# Side-chain swaps in a minibinder against DinB

The target was the damage-inducible protein DinB from Bacteroidota.

Target sequence: MPHKSFKQFEFEHWSNSLILDSLRLMSSPDERCLLLFSHLLSSHAMWLCRLKHTDMNCTLFQERTLDECALLMKANLEGWRKFLTVKTDHDLETDIEFMSAWEENPRKRTMRIEDAIIHLINHSSYHRGQIVARMKGHVAELPVSTYIMFASNLVAS

Starting binder sequence: MERISAEEFKKALEQYLDEMTPEDRALYEKLIEELENASEEEADAVEDRLLRLAVRIQQNVRNKSDYSPEEKKVILKAIDKLLRRHLGW

Structure prediction before any mutation:
Amino acid sequence: MPHKSFKQFEFEHWSNSLILDSLRLMSSPDERCLLLFSHLLSSHAMWLCRLKHTDMNCTLFQERTLDECALLMKANLEGWRKFLTVKTDHDLETDIEFMSAWEENPRKRTMRIEDAIIHLINHSSYHRGQIVARMKGHVAELPVSTYIMFASNLVAS
Amino acid sequence: MERISAEEFKKALEQYLDEMTPEDRALYEKLIEELENASEEEADAVEDRLLRLAVRIQQNVRNKSDYSPEEKKVILKAIDKLLRRHLGW
């Protein structure tokens, strides 16, 4: 069984699936939406490579087709499942080093692995918000892809 | 917030101009001209196409095996700043 934090990546896959389906319904993909969707998927893959100490196999901003995004979504879900298998809470409290890519002159920083996971979920939600805002007026219904929809259940009467 | 200016875009790519493919160079020049002449309504669509070109170029630079890490850093610094500013991070 993967560590309980894998639920966050199940949410990511569910949420991204709704976004992907909506992007496929547009008569032509919005250039910015595709770049942003590709970007958030790259971030998941690159953090996984960083945590596994393997070479990066993509760039943070990368052109992808929607089909390539769908393949990366599957690869990310399985990769994070495998990574979180046999992880304890203590393992996720371990620091990871990274470079501050948001700065013009990147510097070395650390944070806990658990905080990198929180970052990924927040970062993806931020970019999905940008994507959904641009879909307005171009799809029949906007996807409702936020965590409360994923995690909540109706109460039976 | 602020749209990409033609000057900002030219500056972001100036270190790579001589290395662009003929196709990318032609698109670069076309998009600069379109941006300089765009109405307010046209500018958003031109900006999105500029950002896509910038993404393609940074992919090419990052994947180029004959560039040293130092050469990549010089070229990518301005491109990465452009992408972060206009797509978010």

Every structure and every effect on binding described here was predicted by computer, and none was measured.

## Helices 3 and 4 around the target's Phe61

The first variant combined p.Leu51Ile and p.Gln59Phe in binder helix 3, and I'd call the pair a heavy loser for predicted binding. Leu51 had grazed the target's Arg32 and Leu35, whereas isoleucine grazed only Leu35. Gln59 had rested against the target's Gln62 and Glu63 and hydrogen-bonded to the Glu63 backbone. Phenylalanine, whose side chain cannot make that bond, found no lasting partner. Nearby, binder Arg56 lost its salt bridge to target Glu63, and binder Gln58 lost its hydrogen bonds to the target's Thr59 and Phe61. Losing this polar network was a plausible cause, although the effects of the two swaps could not be separated.

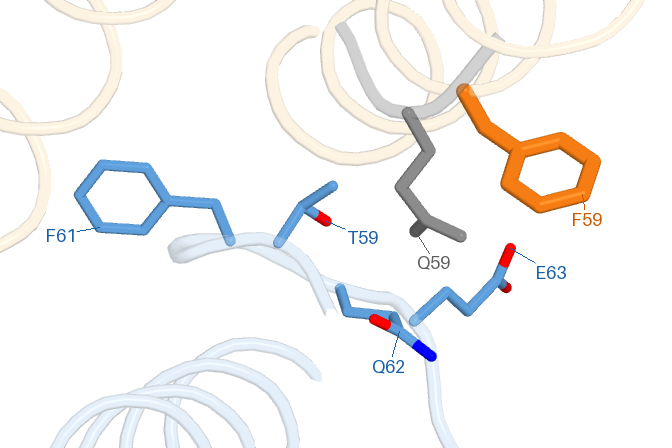
The p.Gln59Phe swap, with the old side chain in gray, the new one in orange, and target residues Thr59, Phe61, Gln62 and Glu63 in blue. Throughout, dashed lines are the polar contacts of just the one model drawn; the discussion ignores those that don't recur across predictions.

The swap p.Leu87Tyr, in helix 4 of the starting design, was predicted to weaken binding greatly. Leu87 had nestled against the target's Leu36 and Phe61, both hydrophobic. With tyrosine there, the binder could not be placed reliably on the target, so there were no new contacts to interpret. A rigid ring tipped with a hydroxyl may have been too long or too polar for this spot.

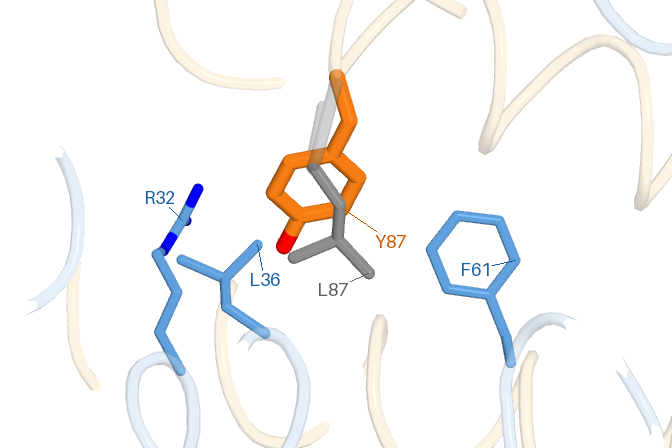
The p.Leu87Tyr variant laid onto the earlier design's pose, with target residues Arg32, Leu36 and Phe61.

Applied together to the starting binder, p.Gln58Tyr in helix 3 and p.Asp80Met in helix 4 were predicted to benefit binding. Gln58 had hydrogen-bonded to the target's Thr59 and to the backbone of Phe61, and tyrosine traded those bonds for packing against Phe61. Asp80 had made no consistent contact, whereas methionine reached that same phenylalanine. Elsewhere, binder Leu51 settled onto target Arg32 and binder Arg56 onto target Glu63. The binder's Arg52 and Gln59 lost some packing, and its Lys81 lost a salt bridge to target Glu104.

Covering the target's Phe61 with nonpolar surface from both helices probably outweighed those losses, though neither swap could be credited alone. This variant became the incumbent, and both swaps were carried forward.

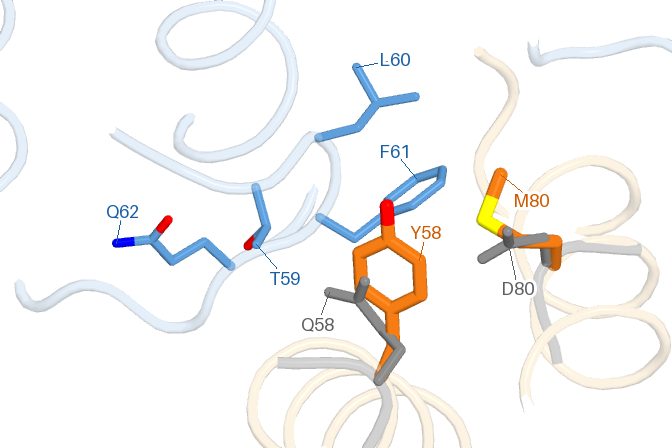
The p.Gln58Tyr and p.Asp80Met swaps beside target residues Thr59, Leu60, Phe61 and Gln62.

What was modeled next was p.Tyr58Val, and it appeared to impair binding severely. Where tyrosine had lain against the target's Phe61, the much shorter valine only brushed it, and the binder shifted on the target. The packing of binder Leu51 and Arg56 disappeared, as did a salt bridge between binder Lys77 and target Glu104. Position 58 seemed to need enough reach and surface to hold helix 3 in place, and the incumbent kept its tyrosine.

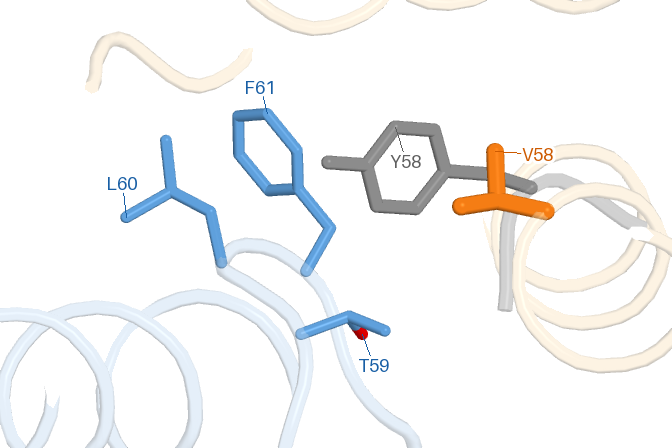
The p.Tyr58Val swap with target residues Thr59, Leu60 and Phe61.

## From the target's Glu31 to its Thr59–Glu63 loop

In the model, p.Arg49Gln rendered the binder about as sticky toward the target as before. Arg49, in helix 3, had only skimmed the target's Glu31, and glutamine made no persistent contact, while binder Arg52 regained its packing against Glu31. Despite the opposite charges, Arg49 had formed no salt bridge with that glutamate, which may explain why removing its charge mattered so little. The swap was not kept.

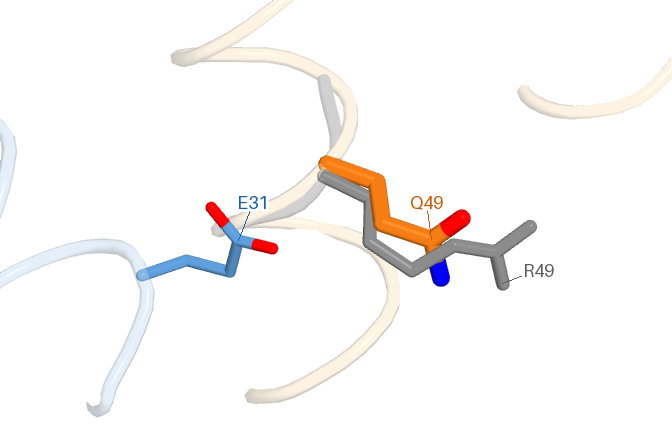
The p.Arg49Gln swap near target residue Glu31.

I'd call p.Leu51Gln, also in helix 3, a loser by a wide margin for predicted binding. In the incumbent, Leu51 had leaned on the target's Arg32, whose long side chain offers nonpolar carbons as well as a charged tip. Glutamine gave up that contact and merely brushed target Leu35, and the backbone of binder Trp89 lost a hydrogen bond to target His123. New contacts elsewhere, including a salt bridge from binder Asp44 to target Arg32, did not compensate. A polar amide was probably a poor substitute for leucine's hydrophobic surface here.

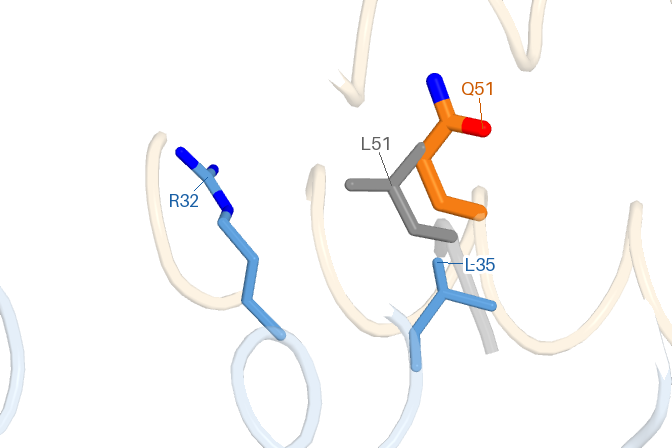
The p.Leu51Gln swap with target residues Arg32 and Leu35.

The swap p.Tyr58Met sharply weakened computed binding. Methionine made only glancing contact with the target's Thr59 and Phe61, in place of tyrosine's firmer packing against Phe61. The binder's Arg52 and Gln59 gained some packing, but its Leu51 came off target Arg32, its Lys77 lost the salt bridge to target Glu104, and its Trp89 lost the backbone bond to target His123. Together with the valine result, this suggested that hydrophobicity alone was insufficient at position 58 and that tyrosine's broad, flat shape mattered.

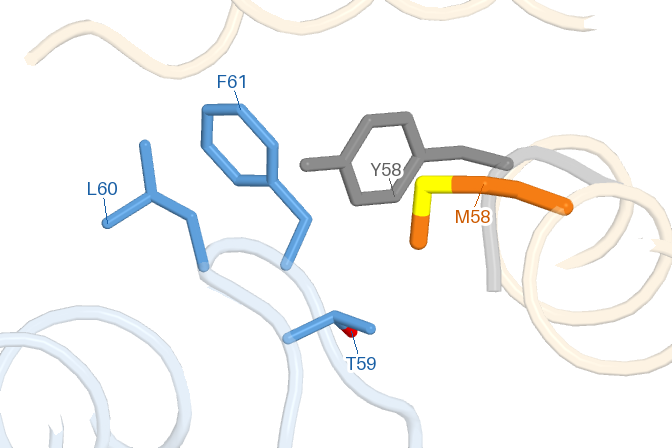
The p.Tyr58Met swap alongside target residues Thr59, Leu60 and Phe61.

Applied to helix 4 of the incumbent, p.Arg84Leu and p.Leu87Val were predicted to be highly detrimental to binding. Arg84 had lain against the target's Trp102 and hydrogen-bonded to the backbones of Ala101 and Trp102. Leucine touched the target's Phe61 and Ala101 instead, with no side-chain donor to replace those bonds. In the incumbent, Leu87 had spanned the target's Arg32, Leu35, Leu36 and Phe61, whereas the smaller valine met His39 and Phe61. The missing hydrogen bonds, the poorer hydrophobic fit or both could have been responsible.

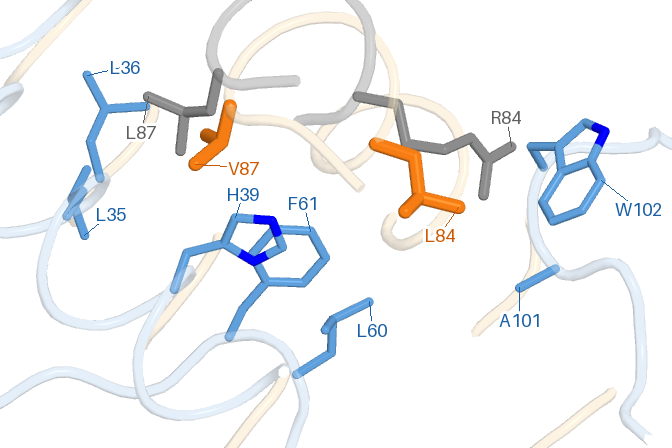
The p.Arg84Leu and p.Leu87Val swaps among target residues Leu35, Leu36, His39, Leu60, Phe61, Ala101 and Trp102.

Modeled together in helix 3, p.Tyr58Phe and p.Gln59Lys appeared to impair binding badly. Tyr58 had packed against the target's Phe61, while Gln59 had touched the target's Gln62 and bonded to the backbone of Glu63. The variant yielded no trustworthy arrangement of the complex, so contacts could not explain the result. One swap removed only a hydroxyl and the other replaced a neutral amide with a longer, charged side chain, but this pair alone could not show which mattered. The incumbent stayed as it was.

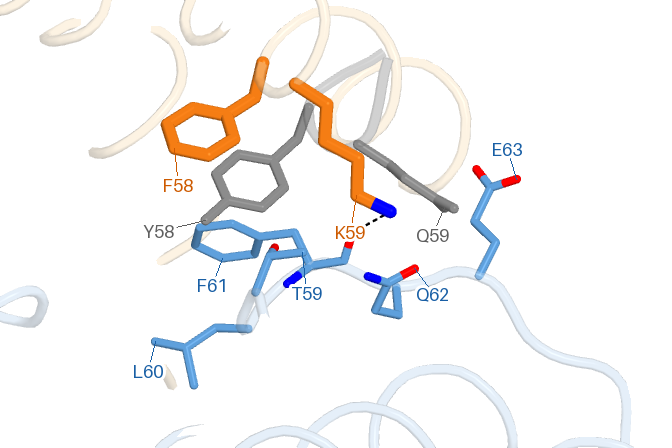
The p.Tyr58Phe and p.Gln59Lys swaps with target residues Thr59, Leu60, Phe61, Gln62 and Glu63.

## The target's Asp30 and the helix that follows it

In the prediction, p.Asp48Gln made the binder stickier toward the target. Asp48, in helix 3, had formed salt bridges with the target's Arg32 and Arg134, but it had also sat close to the negatively charged Asp30. Neutral glutamine lay against the target's Asp30, Glu31 and Arg32 and hydrogen-bonded to the Glu31 backbone. Binder Asp44 picked up a salt bridge to target Arg32, though it came near Asp30 in turn, and some contacts of the binder's Lys77, Arg84 and Trp89 were lost.

On a patch of mixed charge, an amide that avoided repulsion and bonded to the backbone was apparently worth more than the aspartate's salt bridges. This variant became the incumbent, carrying Gln48 along with Tyr58 and Met80.

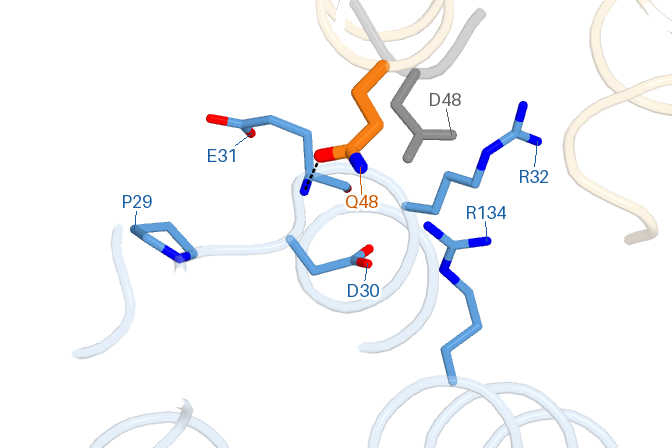
The p.Asp48Gln swap among target residues Pro29, Asp30, Glu31, Arg32 and Arg134.

I'd call p.Leu87Phe, in helix 4 of the new incumbent, a loser for predicted binding. Phenylalanine kept leucine's contacts with the target's Leu35, Leu36 and Phe61, left Arg32, and reached His39 and His127. Its backbone bonded to target Gln130, while that of binder Gly88 stopped doing so. Binder Tyr58 also came away from target Leu60, and binder Lys73 from target Asn105. Touching more of the target thus did not ensure a better fit. As with tyrosine at this position, the bulky ring may have disturbed how the binder sat.

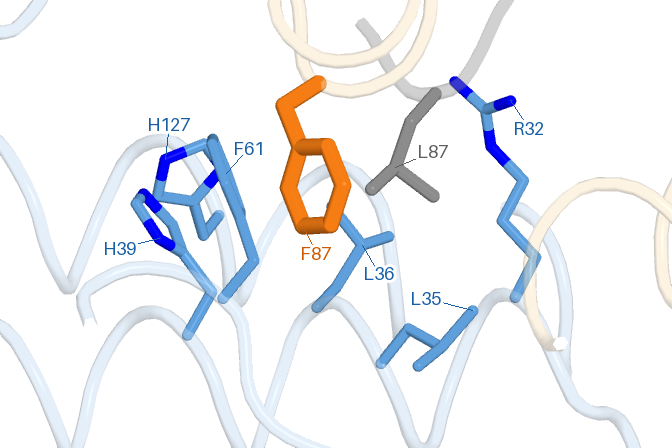
The p.Leu87Phe swap with target residues Arg32, Leu35, Leu36, His39, Phe61 and His127.

## The target's loops at Glu104 and Glu63

The swap p.Lys77Arg left predicted binding essentially unchanged. From helix 4, arginine rested against the target's Glu104 just as lysine had, and the only contact lost was between binder Lys73 and target Asn105. Either long, positively charged side chain seemed to suit this acidic stretch of loop. The incumbent retained lysine.

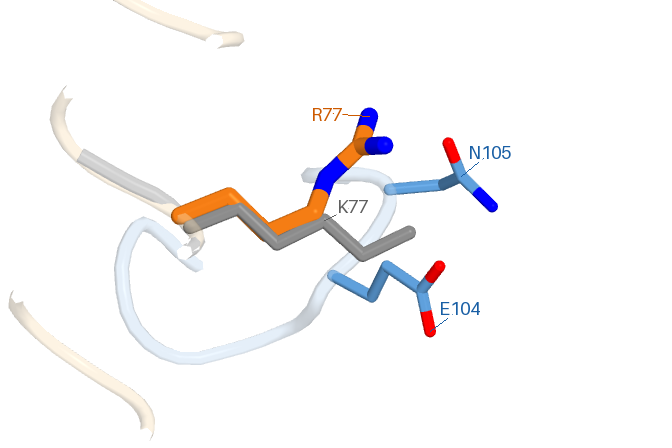
The p.Lys77Arg swap beside target residues Glu104 and Asn105.

Applied on its own, p.Gln59Lys was predicted to be strongly detrimental to binding. Gln59 had tied helix 3 to the target by packing against Gln62 and hydrogen-bonding to the Glu63 backbone. With lysine, the binder's placement was again too uncertain to read. This swap could therefore have accounted for the earlier result with p.Tyr58Phe, leaving the effect of phenylalanine at position 58 unknown. Every variant that replaced Gln59 fared much worse, suggesting that its amide had the length and geometry to meet the target's backbone.

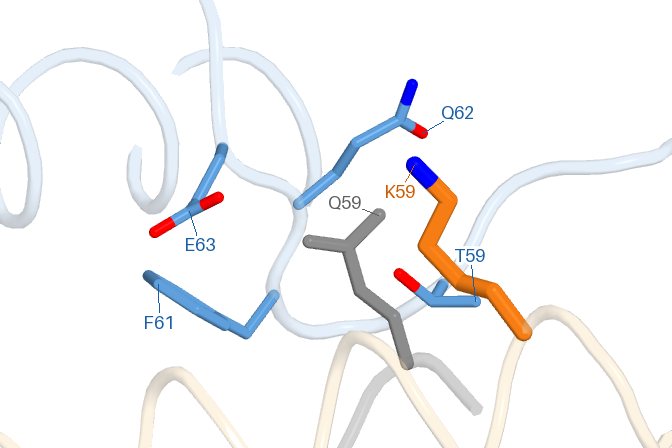
The p.Gln59Lys swap with target residues Thr59, Phe61, Gln62 and Glu63.

## The binder's C-terminal region

What was modeled in this case was p.Leu87Met, and it appeared to leave binding largely unaffected. Methionine kept leucine's contacts with the target's Arg32, Leu35 and Leu36, lost Phe61, and took over the backbone bond to target Gln130 from binder Gly88. Binder Trp89 gained packing against the target's Leu35, Leu36 and His127, while the binder's Gln48 and Tyr58 each lost some. A flexible hydrophobic chain of about leucine's size seemed easier to accommodate than a ring, but it offered no clear advantage, and leucine stayed.

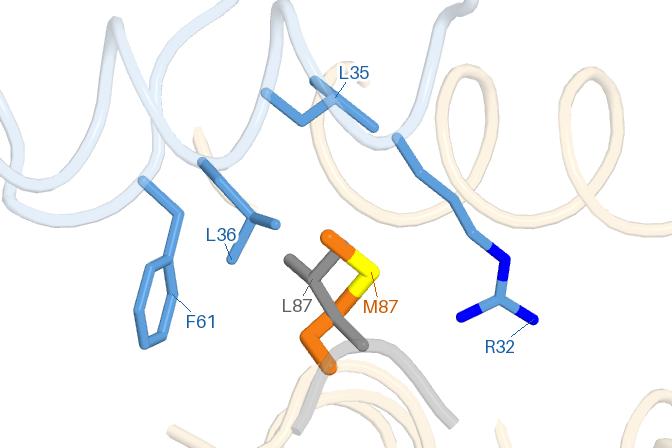
The p.Leu87Met swap among target residues Arg32, Leu35, Leu36 and Phe61.

As computed, p.Trp89Asp rendered the binder stickier toward the target. Trp89, in the loop at the binder's C-terminus, had lain against the target's His39, Phe61 and Trp102, whereas aspartate touched Tyr126. Binder Arg84 recovered its packing against target Trp102, although the binder's Asp44 and Gln48 lost contacts with target Arg32, and its Lys73 with target Asn105. The contacts did not fully explain the gain, and the new aspartate formed no salt bridge. One possibility was that removing the bulky tryptophan let helix 4 sit more comfortably against the target's Trp102 loop. The swap was kept.

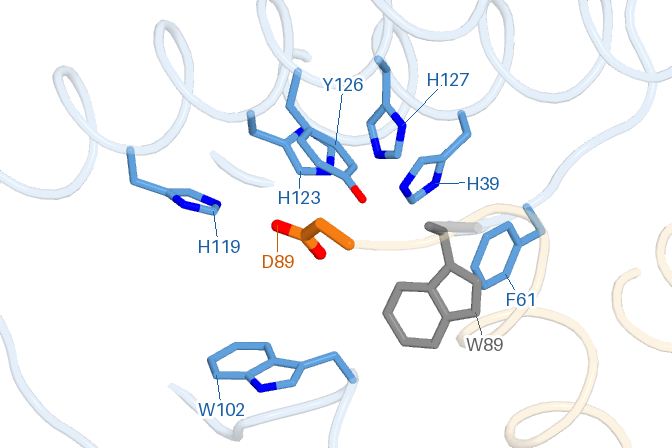
The p.Trp89Asp swap with target residues His39, Phe61, Trp102, His119, His123, Tyr126 and His127.

## The whole interface

The best design overall carried p.Asp48Gln, p.Gln58Tyr, p.Asp80Met and p.Trp89Asp. Its predicted binding was far better than that of the starting binder, and its interface was modeled with confidence.

Final binder sequence: MERISAEEFKKALEQYLDEMTPEDRALYEKLIEELENASEEEADAVEQRLLRLAVRIYQNVRNKSDYSPEEKKVILKAIMKLLRRHLGD

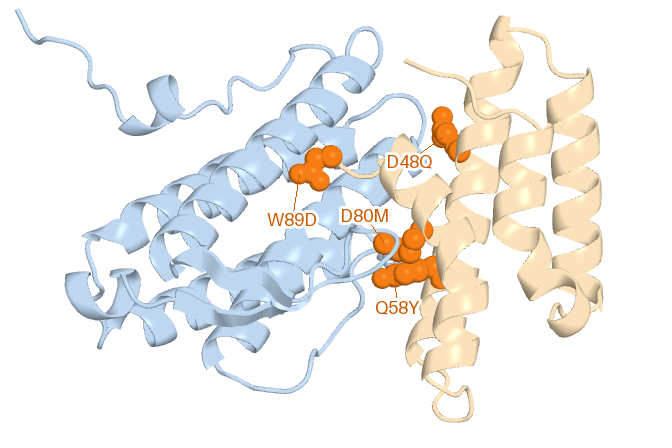
The whole final complex, with the target in pale blue, the binder in pale orange, and the side chains that differ from the start as orange spheres.

The predictions favored a binder that surrounded the target's Phe61 with nonpolar surface, supplied by Val55 and Tyr58 in helix 3 and by Met80, Leu83 and Leu87 in helix 4. Binder position 58 did best with tyrosine, and position 87 with leucine or methionine. At position 51, leucine against the target's Arg32 was preferred.

Around that core, the predictions favored polar side chains that reached the target's backbone: binder Gln48 to target Glu31, binder Gln59 to target Glu63, and binder Arg84 to target Trp102, although Arg84 was never swapped alone. Salt bridges joined the binder's Asp44, Glu47 and Lys77 to the target's Arg134, Arg32 and Glu104, respectively, and binder Arg52 to target Glu31 and Glu63. Binder position 77 also accepted arginine, position 49 tolerated glutamine, and position 89 did better with aspartate than with tryptophan.

On the binder, the predictions argued against aspartate at position 48 beside the target's Asp30, a polar amide at 51, valine or methionine at 58, replacement of the glutamine at 59, and aromatic rings at 87.